Substitutions in a minibinder against a DUF6881 protein

The target is a DUF6881 domain-containing protein from Paraburkholderia.

Target sequence: MRVSDKPGKADGEQKMDEAFQPIYIDVAWTHDFEAEPIRLVSQLDNQRYEVRKLEFFRDGRVGYADGLKSAMGTQLGELPVPPLIEINSDAQFDARIIESTLFNQLWSKHAFGPEA

Starting binder sequence: MEERYFYFYAPVKINGEEVEVGVEIPAKDATWRSIKAAIKKEHGVEEEDLLLGPLRPGSRKLISRPRR

Folding the sequences together gives this model.
Amino acid sequence: MRVSDKPGKADGEQKMDEAFQPIYIDVAWTHDFEAEPIRLVSQLDNQRYEVRKLEFFRDGRVGYADGLKSAMGTQLGELPVPPLIEINSDAQFDARIIESTLFNQLWSKHAFGPEA
Amino acid sequence: MEERYFYFYAPVKINGEEVEVGVEIPAKDATWRSIKAAIKKEHGVEEEDLLLGPLRPGSRKLISRPRR
């Protein structure tokens, strides 16, 4: 059978593309609290921990966090995000997977952290 | 001897006012459902007045503290 002959071909490259695929979710949150987010958009690592996050508030404020900087009180979660089917079993939530391009567009717009 | 606890805050409505309330629960016993139940019981709020679910909206902290 065909076997990949790229094990350790390039140290840096291998780390970046080693089966790691971030998951991006966009979660609508229906409630009548005034000060709590109504939409959460997160990038998850391969263990489903949040590594970047946007929170959209009812008044139009947007919070963000990436472990180094944050705004509007937004914090990365300390536990893994459950599978979407579990999130969606709660009627308050409507979660979907989104593409990285959409997430990065939102991140650039609201978090002001363009990479150099 | 140290024991690990979740110290959980969640928004609730009490008398029409949004406030945060908290509960400590041993980490080994903590699920979002058991924490929700504990808050409802200790603070006398109904499900519709408590904002907590499987996606984290509430603040929580894993802490170690002396047994009390």
């Amino acid at each position: 059978m065909r076997v990949s002959d790229k094990p350790g071909k390039a140290d840096g490259e291998q780390k970046m593309d080693e089966a790691f695929q971030p998951i991006y979710i966009d979660v609508a949150w229906t409630h009548d609290f005034e000060a709590e987010p109504i939409r959460l958009v997160s990038q998850l690592d391969n263990q489903r921990y949040e590594v970047r996050k946007l929170e959209f508030f009812r008044d139009g404020r947007v919070g963000y966090a990436d472990g180094l900087k944050s705004a509007m009180g937004t914090q990365l979660g300390e536990l893994p995000v459950p599978p979407l089917i579990e999130i969606n079993s709660d009627a308050q939530f409507d979660a979907r997977i989104i593409e990285s391009t959409l997430f990065n567009q939102l991140w650039s717009k609201h978090a002001f952290g363009p990479e150099a | 001897m140290e024991e690990r606890y979740f110290y959980f805050y969640a928004p609730v409505k009490i008398n029409g006012e949004e406030v945060e309330v908290g509960v400590e629960i041993p980490a080994k016993d903590a699920t979002w459902r058991s924490i929700k139940a504990a808050i409802k019981k200790e603070h006398g709020v109904e499900e519709e007045d408590l904002l907590l679910g499987p996606l984290r909206p509430g603040s929580r902290k894993l802490i170690s503290r002396p047994r009390r």

All structures and effects on binding described here are computed predictions, not measurements.

1. The starting binder, which serves as the reference, receives P11K and G58R. Its strand residue P11 rests against target F33 and E36, while loop residue G58 has no steady partner. Modelled with the target, the mutant seems no different as a binder, and the reference stands. K11 keeps both contacts and forms a salt bridge with E36, and R58 grazes target G73. Binder W32, R33 and R56 also gain contacts, so the contacts alone do not explain the tie.

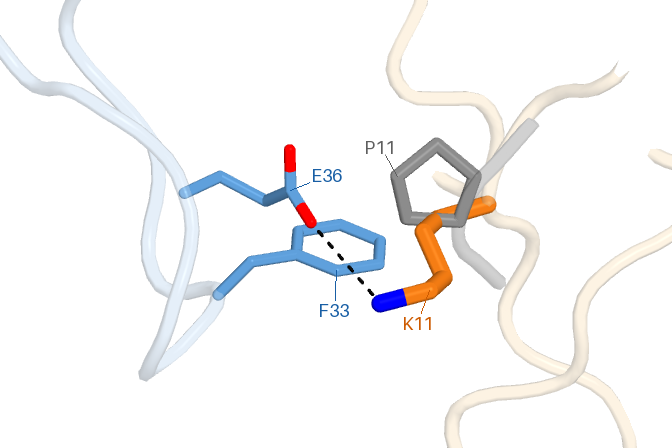
P11K is shown with the old side chain in gray, the new one in orange, and target F33 and E36 in blue. Each close-up shows one of several predicted models, with close polar atoms joined by dashes; some don't hold up in repeat predictions, and the text doesn't count them.

2. E18L changes a strand residue that touches target F33 and E34 and hydrogen-bonds to the E34 backbone, while P54H changes a loop proline set against target I87, D90 and F93. Predicted binding goes down, and the mutant is dropped. It has no reliable placement on the target. Leucine cannot make the glutamate's hydrogen bond, and histidine may fit poorly in the proline's largely nonpolar site.

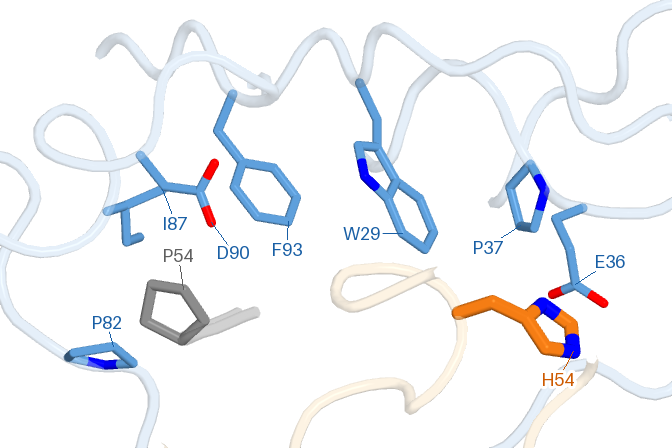
P54H is overlaid on the reference pose, with target W29, E36, P37, P82, I87, D90 and F93.

3. P11L and V12F alter the first strand, where P11 meets target F33 and E36 and V12 only brushes F33. Computed binding strength is lower than for the reference, which is retained. The bound arrangement is uncertain, and the effects of the two larger side chains cannot be separated.

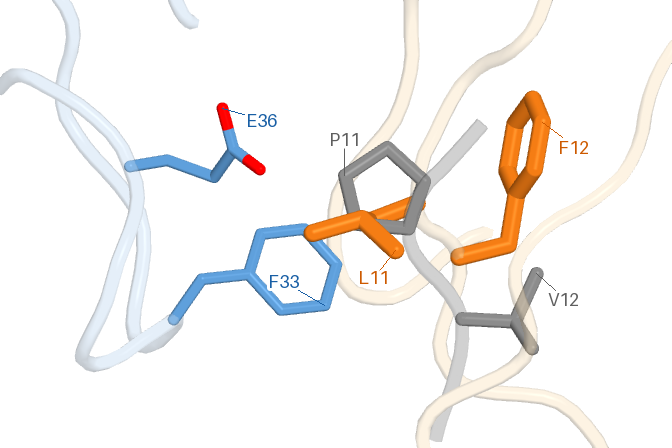
P11L and V12F are shown with target F33 and E36.

4. The binder is altered by D49N, P57L and R60P. In the loop, D49 grazes target F33 and P57 has no steady contact, while R60 in the third strand lies against target L79. The predicted grip stays about as it was, and the reference is unchanged. N49 still grazes F33, L57 now covers L79, and P60 only skims target E55, G73 and Q75. One L79 contact may simply replace another.

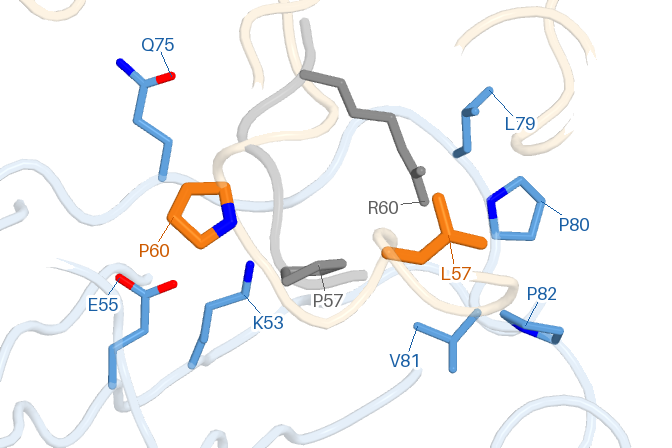
R60P and P57L are shown with target K53, E55, Q75, L79, P80, V81 and P82, the earlier binder overlaid on the mutant's pose.

5. P11A removes the proline ring beside target F33 and E36, and G53D replaces a loop glycine in slight contact with target D90 and F93. The modelled mutant appears to be a weaker binder and is set aside. No dependable complex emerges, though repulsion between the new aspartate and D90 is a plausible contributor.

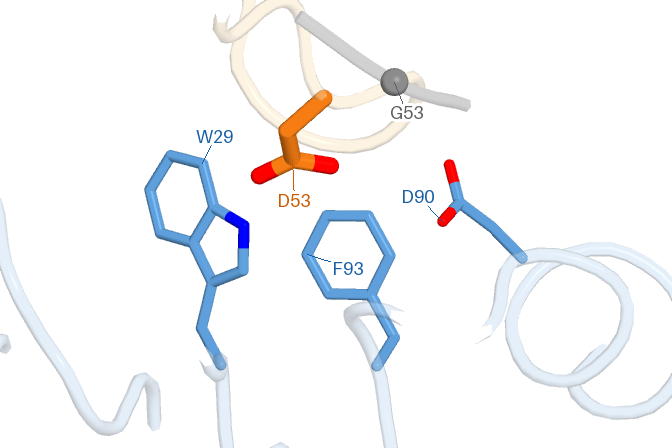
G53D is overlaid on the reference pose, with target W29, D90 and F93.

6. L51M and P54S both fall in the binder's loop, where L51 contacts target W29, H31, F33 and E36, and P54 contacts target I87, D90 and F93. Binding is predicted to fall, so neither is kept. The new contacts cannot be trusted. As in mutant 2, losing P54 may cost both nonpolar packing and backbone rigidity, although neither mutant isolates it.

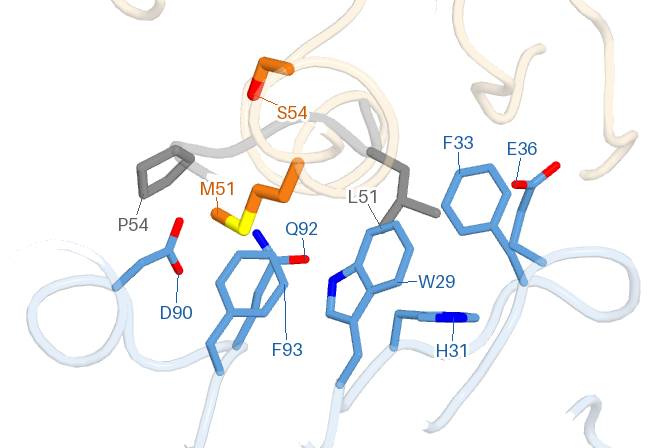
L51M and P54S are overlaid on the reference pose, with target W29, H31, F33, E36, D90, Q92 and F93.

7. V12F, K13L and L51M all affect neighbours of target F33. K13, in the first strand, lies along that ring and forms a salt bridge with target D32. Predicted binding strength is far below that of the reference, which stands. The mutant finds no well-defined position. Leucine cannot pair with D32, a possible cause, but both accompanying substitutions have also appeared in poorer mutants.

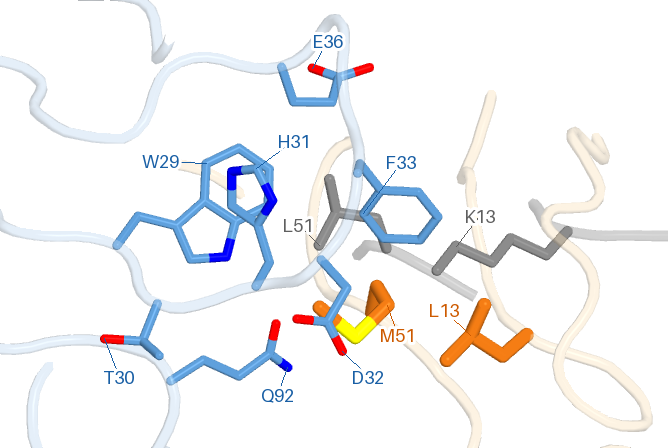
L51M and K13L are shown with target W29, T30, H31, D32, F33, E36 and Q92.

8. L51V shortens the side chain facing target W29, H31, F33 and E36, and G53L adds one near target D90 and F93. The computed grip loosens, and the pair is discarded. With the placement unresolved, one can only suggest that these branched side chains disturb the loop's fit.

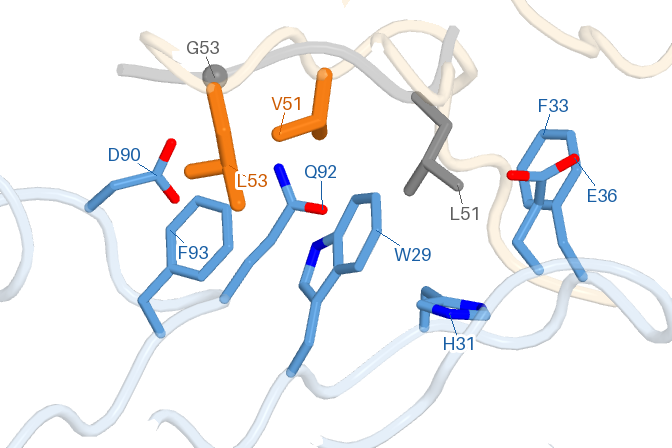
L51V and G53L are overlaid on the reference pose, with target W29, H31, F33, E36, D90, Q92 and F93.

9. K13E reverses the charge paired with target D32, L51V trims the leucine beside target W29, and L62V changes a third-strand residue with no steady target contact. In the modelled complex the mutant seems a far weaker binder, and it is not retained. Its position is uncertain, but a glutamate is probably unwelcome near the target's acidic D32, E34 and E36.

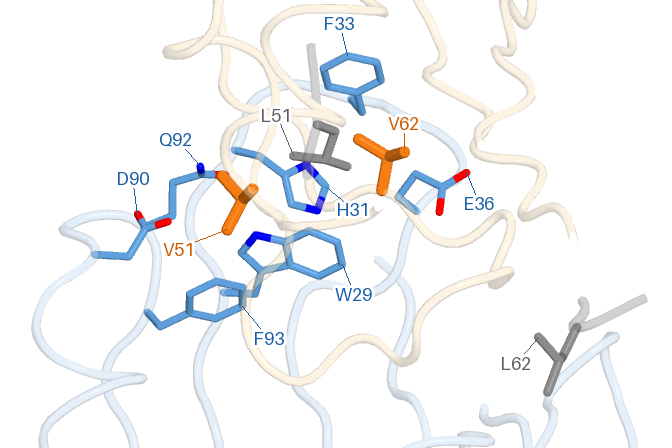
L51V and L62V are overlaid on the reference pose, with target W29, H31, F33, E36, D90, Q92 and F93.

10. L51A and L55N replace two loop leucines, the first touching target W29, H31, F33 and E36, the second target V27, L40, V81 and F93. Predicted binding goes up, and this mutant becomes the reference. A51 still reaches W29 and F33. N55 lies against target L40, E50 and V81, hydrogen-bonds to target S42 and makes a backbone hydrogen bond with target K53. Binder A30 gains contact with target L79, and binder W32 with target P82 and I87. Asparagine may suit a site that mixes polar and nonpolar groups, though its share of the gain is not isolated.

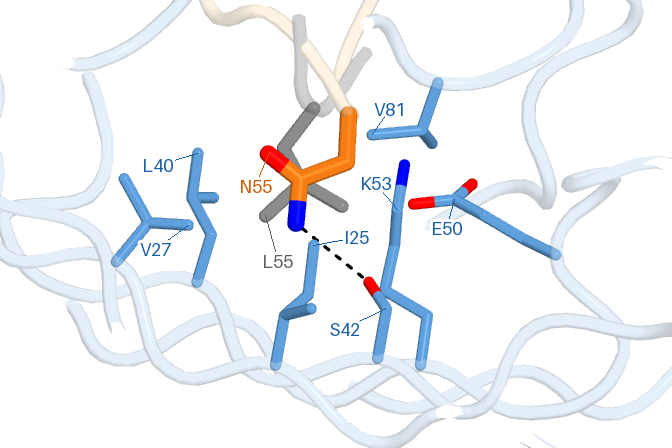
L55N is shown with target I25, V27, L40, S42, E50, K53 and V81, the earlier binder overlaid on the mutant's pose.

11. G53P, P57L and G58R change the same loop. G53 lightly touches target W29, L40 and F93, P57 skims target K53 and G77, and G58 has no steady partner. Computed binding strength exceeds that of the reference, and all three are carried forward. P53 sits against W29, L40 and F93, L57 reaches target L79, and R58 remains unpaired, while some contacts elsewhere lapse. Proline plausibly fills a nonpolar patch and stiffens the loop. The other two substitutions appeared in neutral mutants, which points toward P53 without proving it.

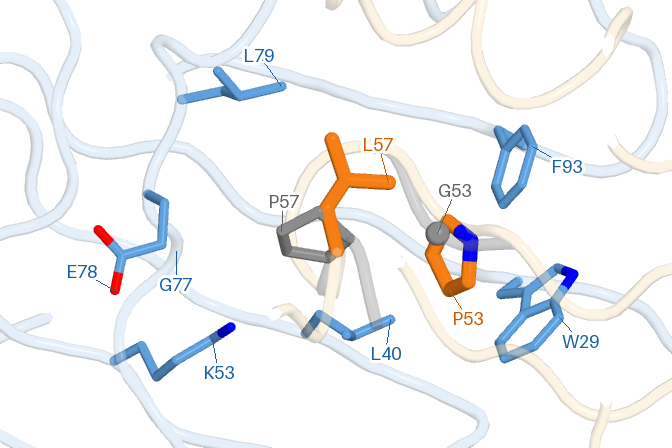
G53P and P57L are shown with target W29, L40, K53, G77, E78, L79 and F93.

12. The binder receives F8H, K13Y and E48R. Strand residue F8 rests on target L79, K13 contacts target D32 and F33 and now hydrogen-bonds to the D32 backbone, and loop residue E48 brushes F33. The predicted grip loosens greatly, and the reference stands. H8 hardly reaches L79, R48 still brushes F33, and Y13 trades D32 for a hydrogen bond to target E36. Binder P11 and E18 lose their packing against F33. New loop hydrogen bonds to target E78 apparently cannot make up for the strands' losses.

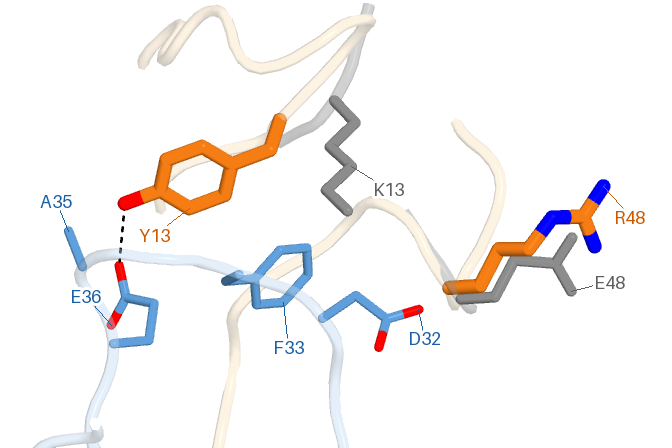
K13Y and E48R are shown with target D32, F33, A35 and E36.

13. K13F and E18M replace residues that both touch target F33 and hydrogen-bond to the target backbone, at D32 and E34 respectively. The mutant is modelled as a far weaker binder and is dropped. M18 keeps F33, but F13 scarcely meets it, both hydrogen bonds vanish, and binder P11 loses its packing. Although the loop gains bonds to target Q75 and E78, nonpolar side chains seem poor substitutes beside these backbone groups.

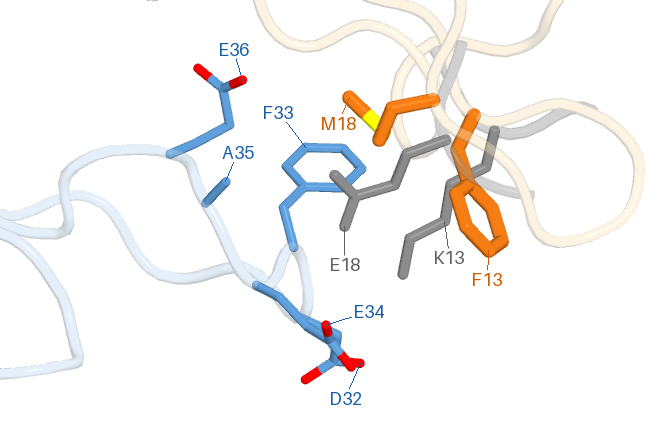
E18M and K13F are shown with target D32, F33, E34, A35 and E36.

14. L52Q changes a loop residue that grazes target W29 and F93, and N55T changes the partner of target L40, S42 and K53. Predicted binding falls sharply, and neither is kept. Q52 remains marginal. T55 keeps the backbone bond with K53 and touches target V81, but loses L40 and the hydrogen bond to S42. Threonine may lack the necessary reach, though glutamine could also unsettle the loop.

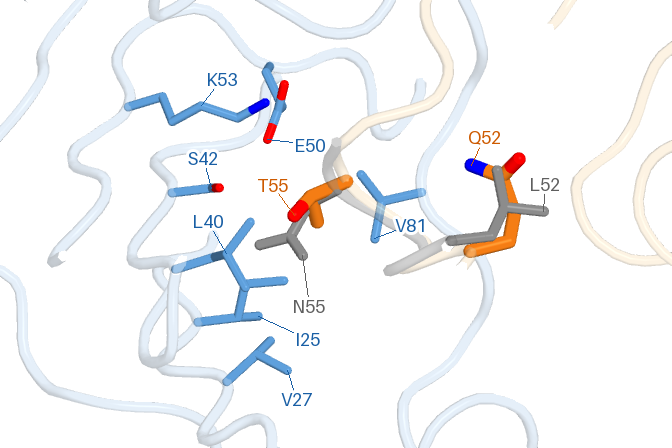
N55T and L52Q are shown with target I25, V27, L40, S42, E50, K53 and V81.

15. A30Q enlarges a loop residue resting on target L79, and L52Y enlarges the one grazing target W29 and F93. Expected binding strength is lower than for the reference, which is retained. Both positions keep their contacts, but binder R33 loses its salt bridge with target E86. The cause may therefore be indirect, perhaps a shift of the binder's helix.

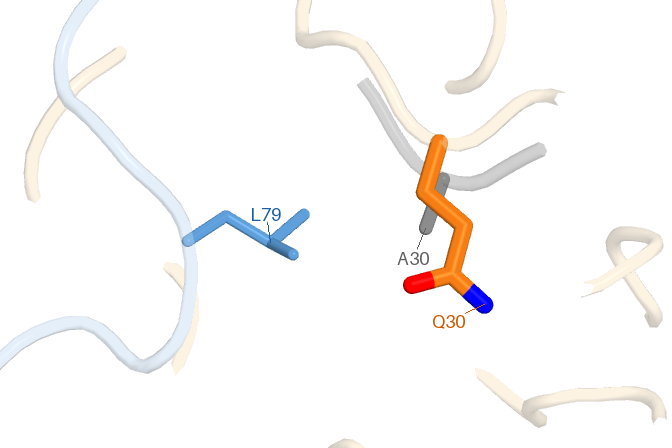
A30Q is shown with target L79.

16. E48K and S59I alter loop residues in slight contact with target F33 and E78, respectively. The predicted grip tightens, and this mutant becomes the reference. K48 only skims target F33 and Q92, whereas I59 lies against E78 and makes a backbone hydrogen bond with it. Binder L57 pairs backbone to backbone with E78, and binder R58 hydrogen-bonds to target Q75, while a few contacts elsewhere are lost. Isoleucine favors an extended backbone and may help align the two chains, but an electrostatic contribution from K48 cannot be excluded.

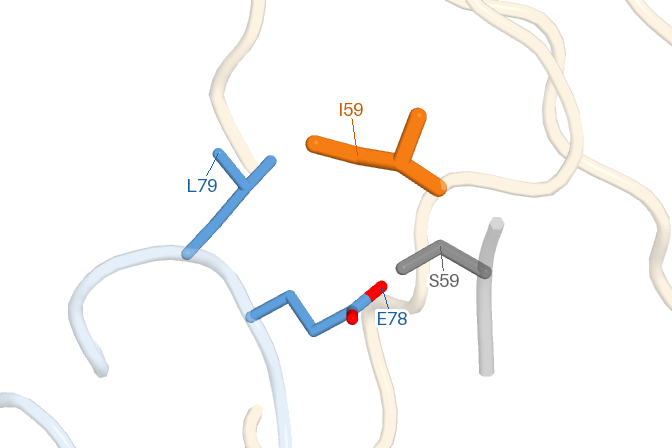
S59I is shown with target E78 and L79.

17. E18R, I35V and R56L are combined. E18 engages target F33 and the E34 backbone, and helix residue I35 grazes target L79. Loop residue R56 forms salt bridges with target E36 and E55 while lying across target P37 and L40. The modelled mutant seems a weaker binder and is set aside. R18 exchanges its backbone partner for a salt bridge with E36, V35 has no steady contact, and L56 turns to L79. Binder I59 also loses its bond with target E78. Removing R56's salt bridges is a likely part of the cost.

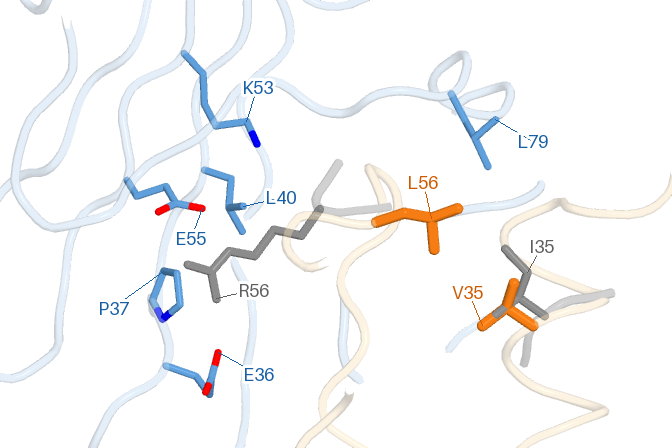
R56L and I35V are shown with target E36, P37, L40, K53, E55 and L79.

The best design is mutant 16, which carries E48K, L51A, G53P, L55N, P57L, G58R and S59I. Its interface is confidently modelled, and it is predicted to bind far better than the start.

Final binder sequence: MEERYFYFYAPVKINGEEVEVGVEIPAKDATWRSIKAAIKKEHGVEEKDLALPPNRLRIRKLISRPRR

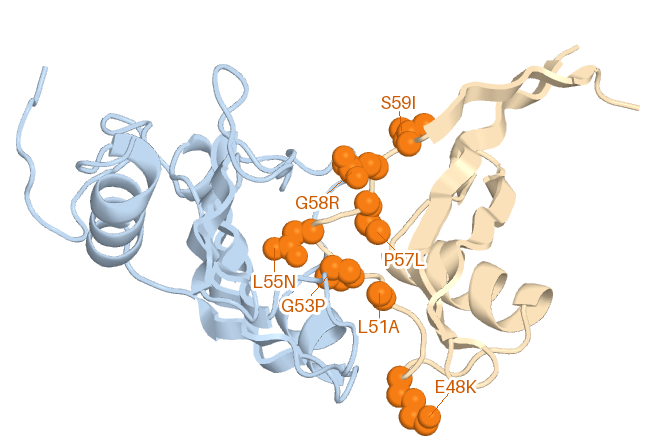
The whole final complex is shown with the target in pale blue, the binder in pale orange, and side chains that differ from the start as orange spheres.

Because substitutions always come in groups, preferences at single positions are inferences. The predictions favor a binder loop with compact nonpolar residues, A51, P53 and P54, over the surface formed by target W29, L40, I87 and F93. They then favor asparagine at 55 to reach target S42, arginine at 56 to bridge target E36 and E55, and hydrophobic L57 and I59, whose backbones bond to target E78. Between these two, R58 engages target Q75.

Outside the loop, the favored binder keeps K13 and E18 bonded to the backbone on either side of target F33, with P11 against that ring and aromatic F8 on target L79. Its helix sets W32 against target P82, I87 and F93, and offers basic R33 and K36 to target E86 and D90.

The predictions argue most consistently against replacing K13, since every mutant that does so fares far worse. They also discourage replacing E18, L52, P54 or R56, placing methionine or valine at 51, aspartate or leucine at 53, or threonine at 55, and trading established hydrogen bonds around target F33 for extra contacts elsewhere.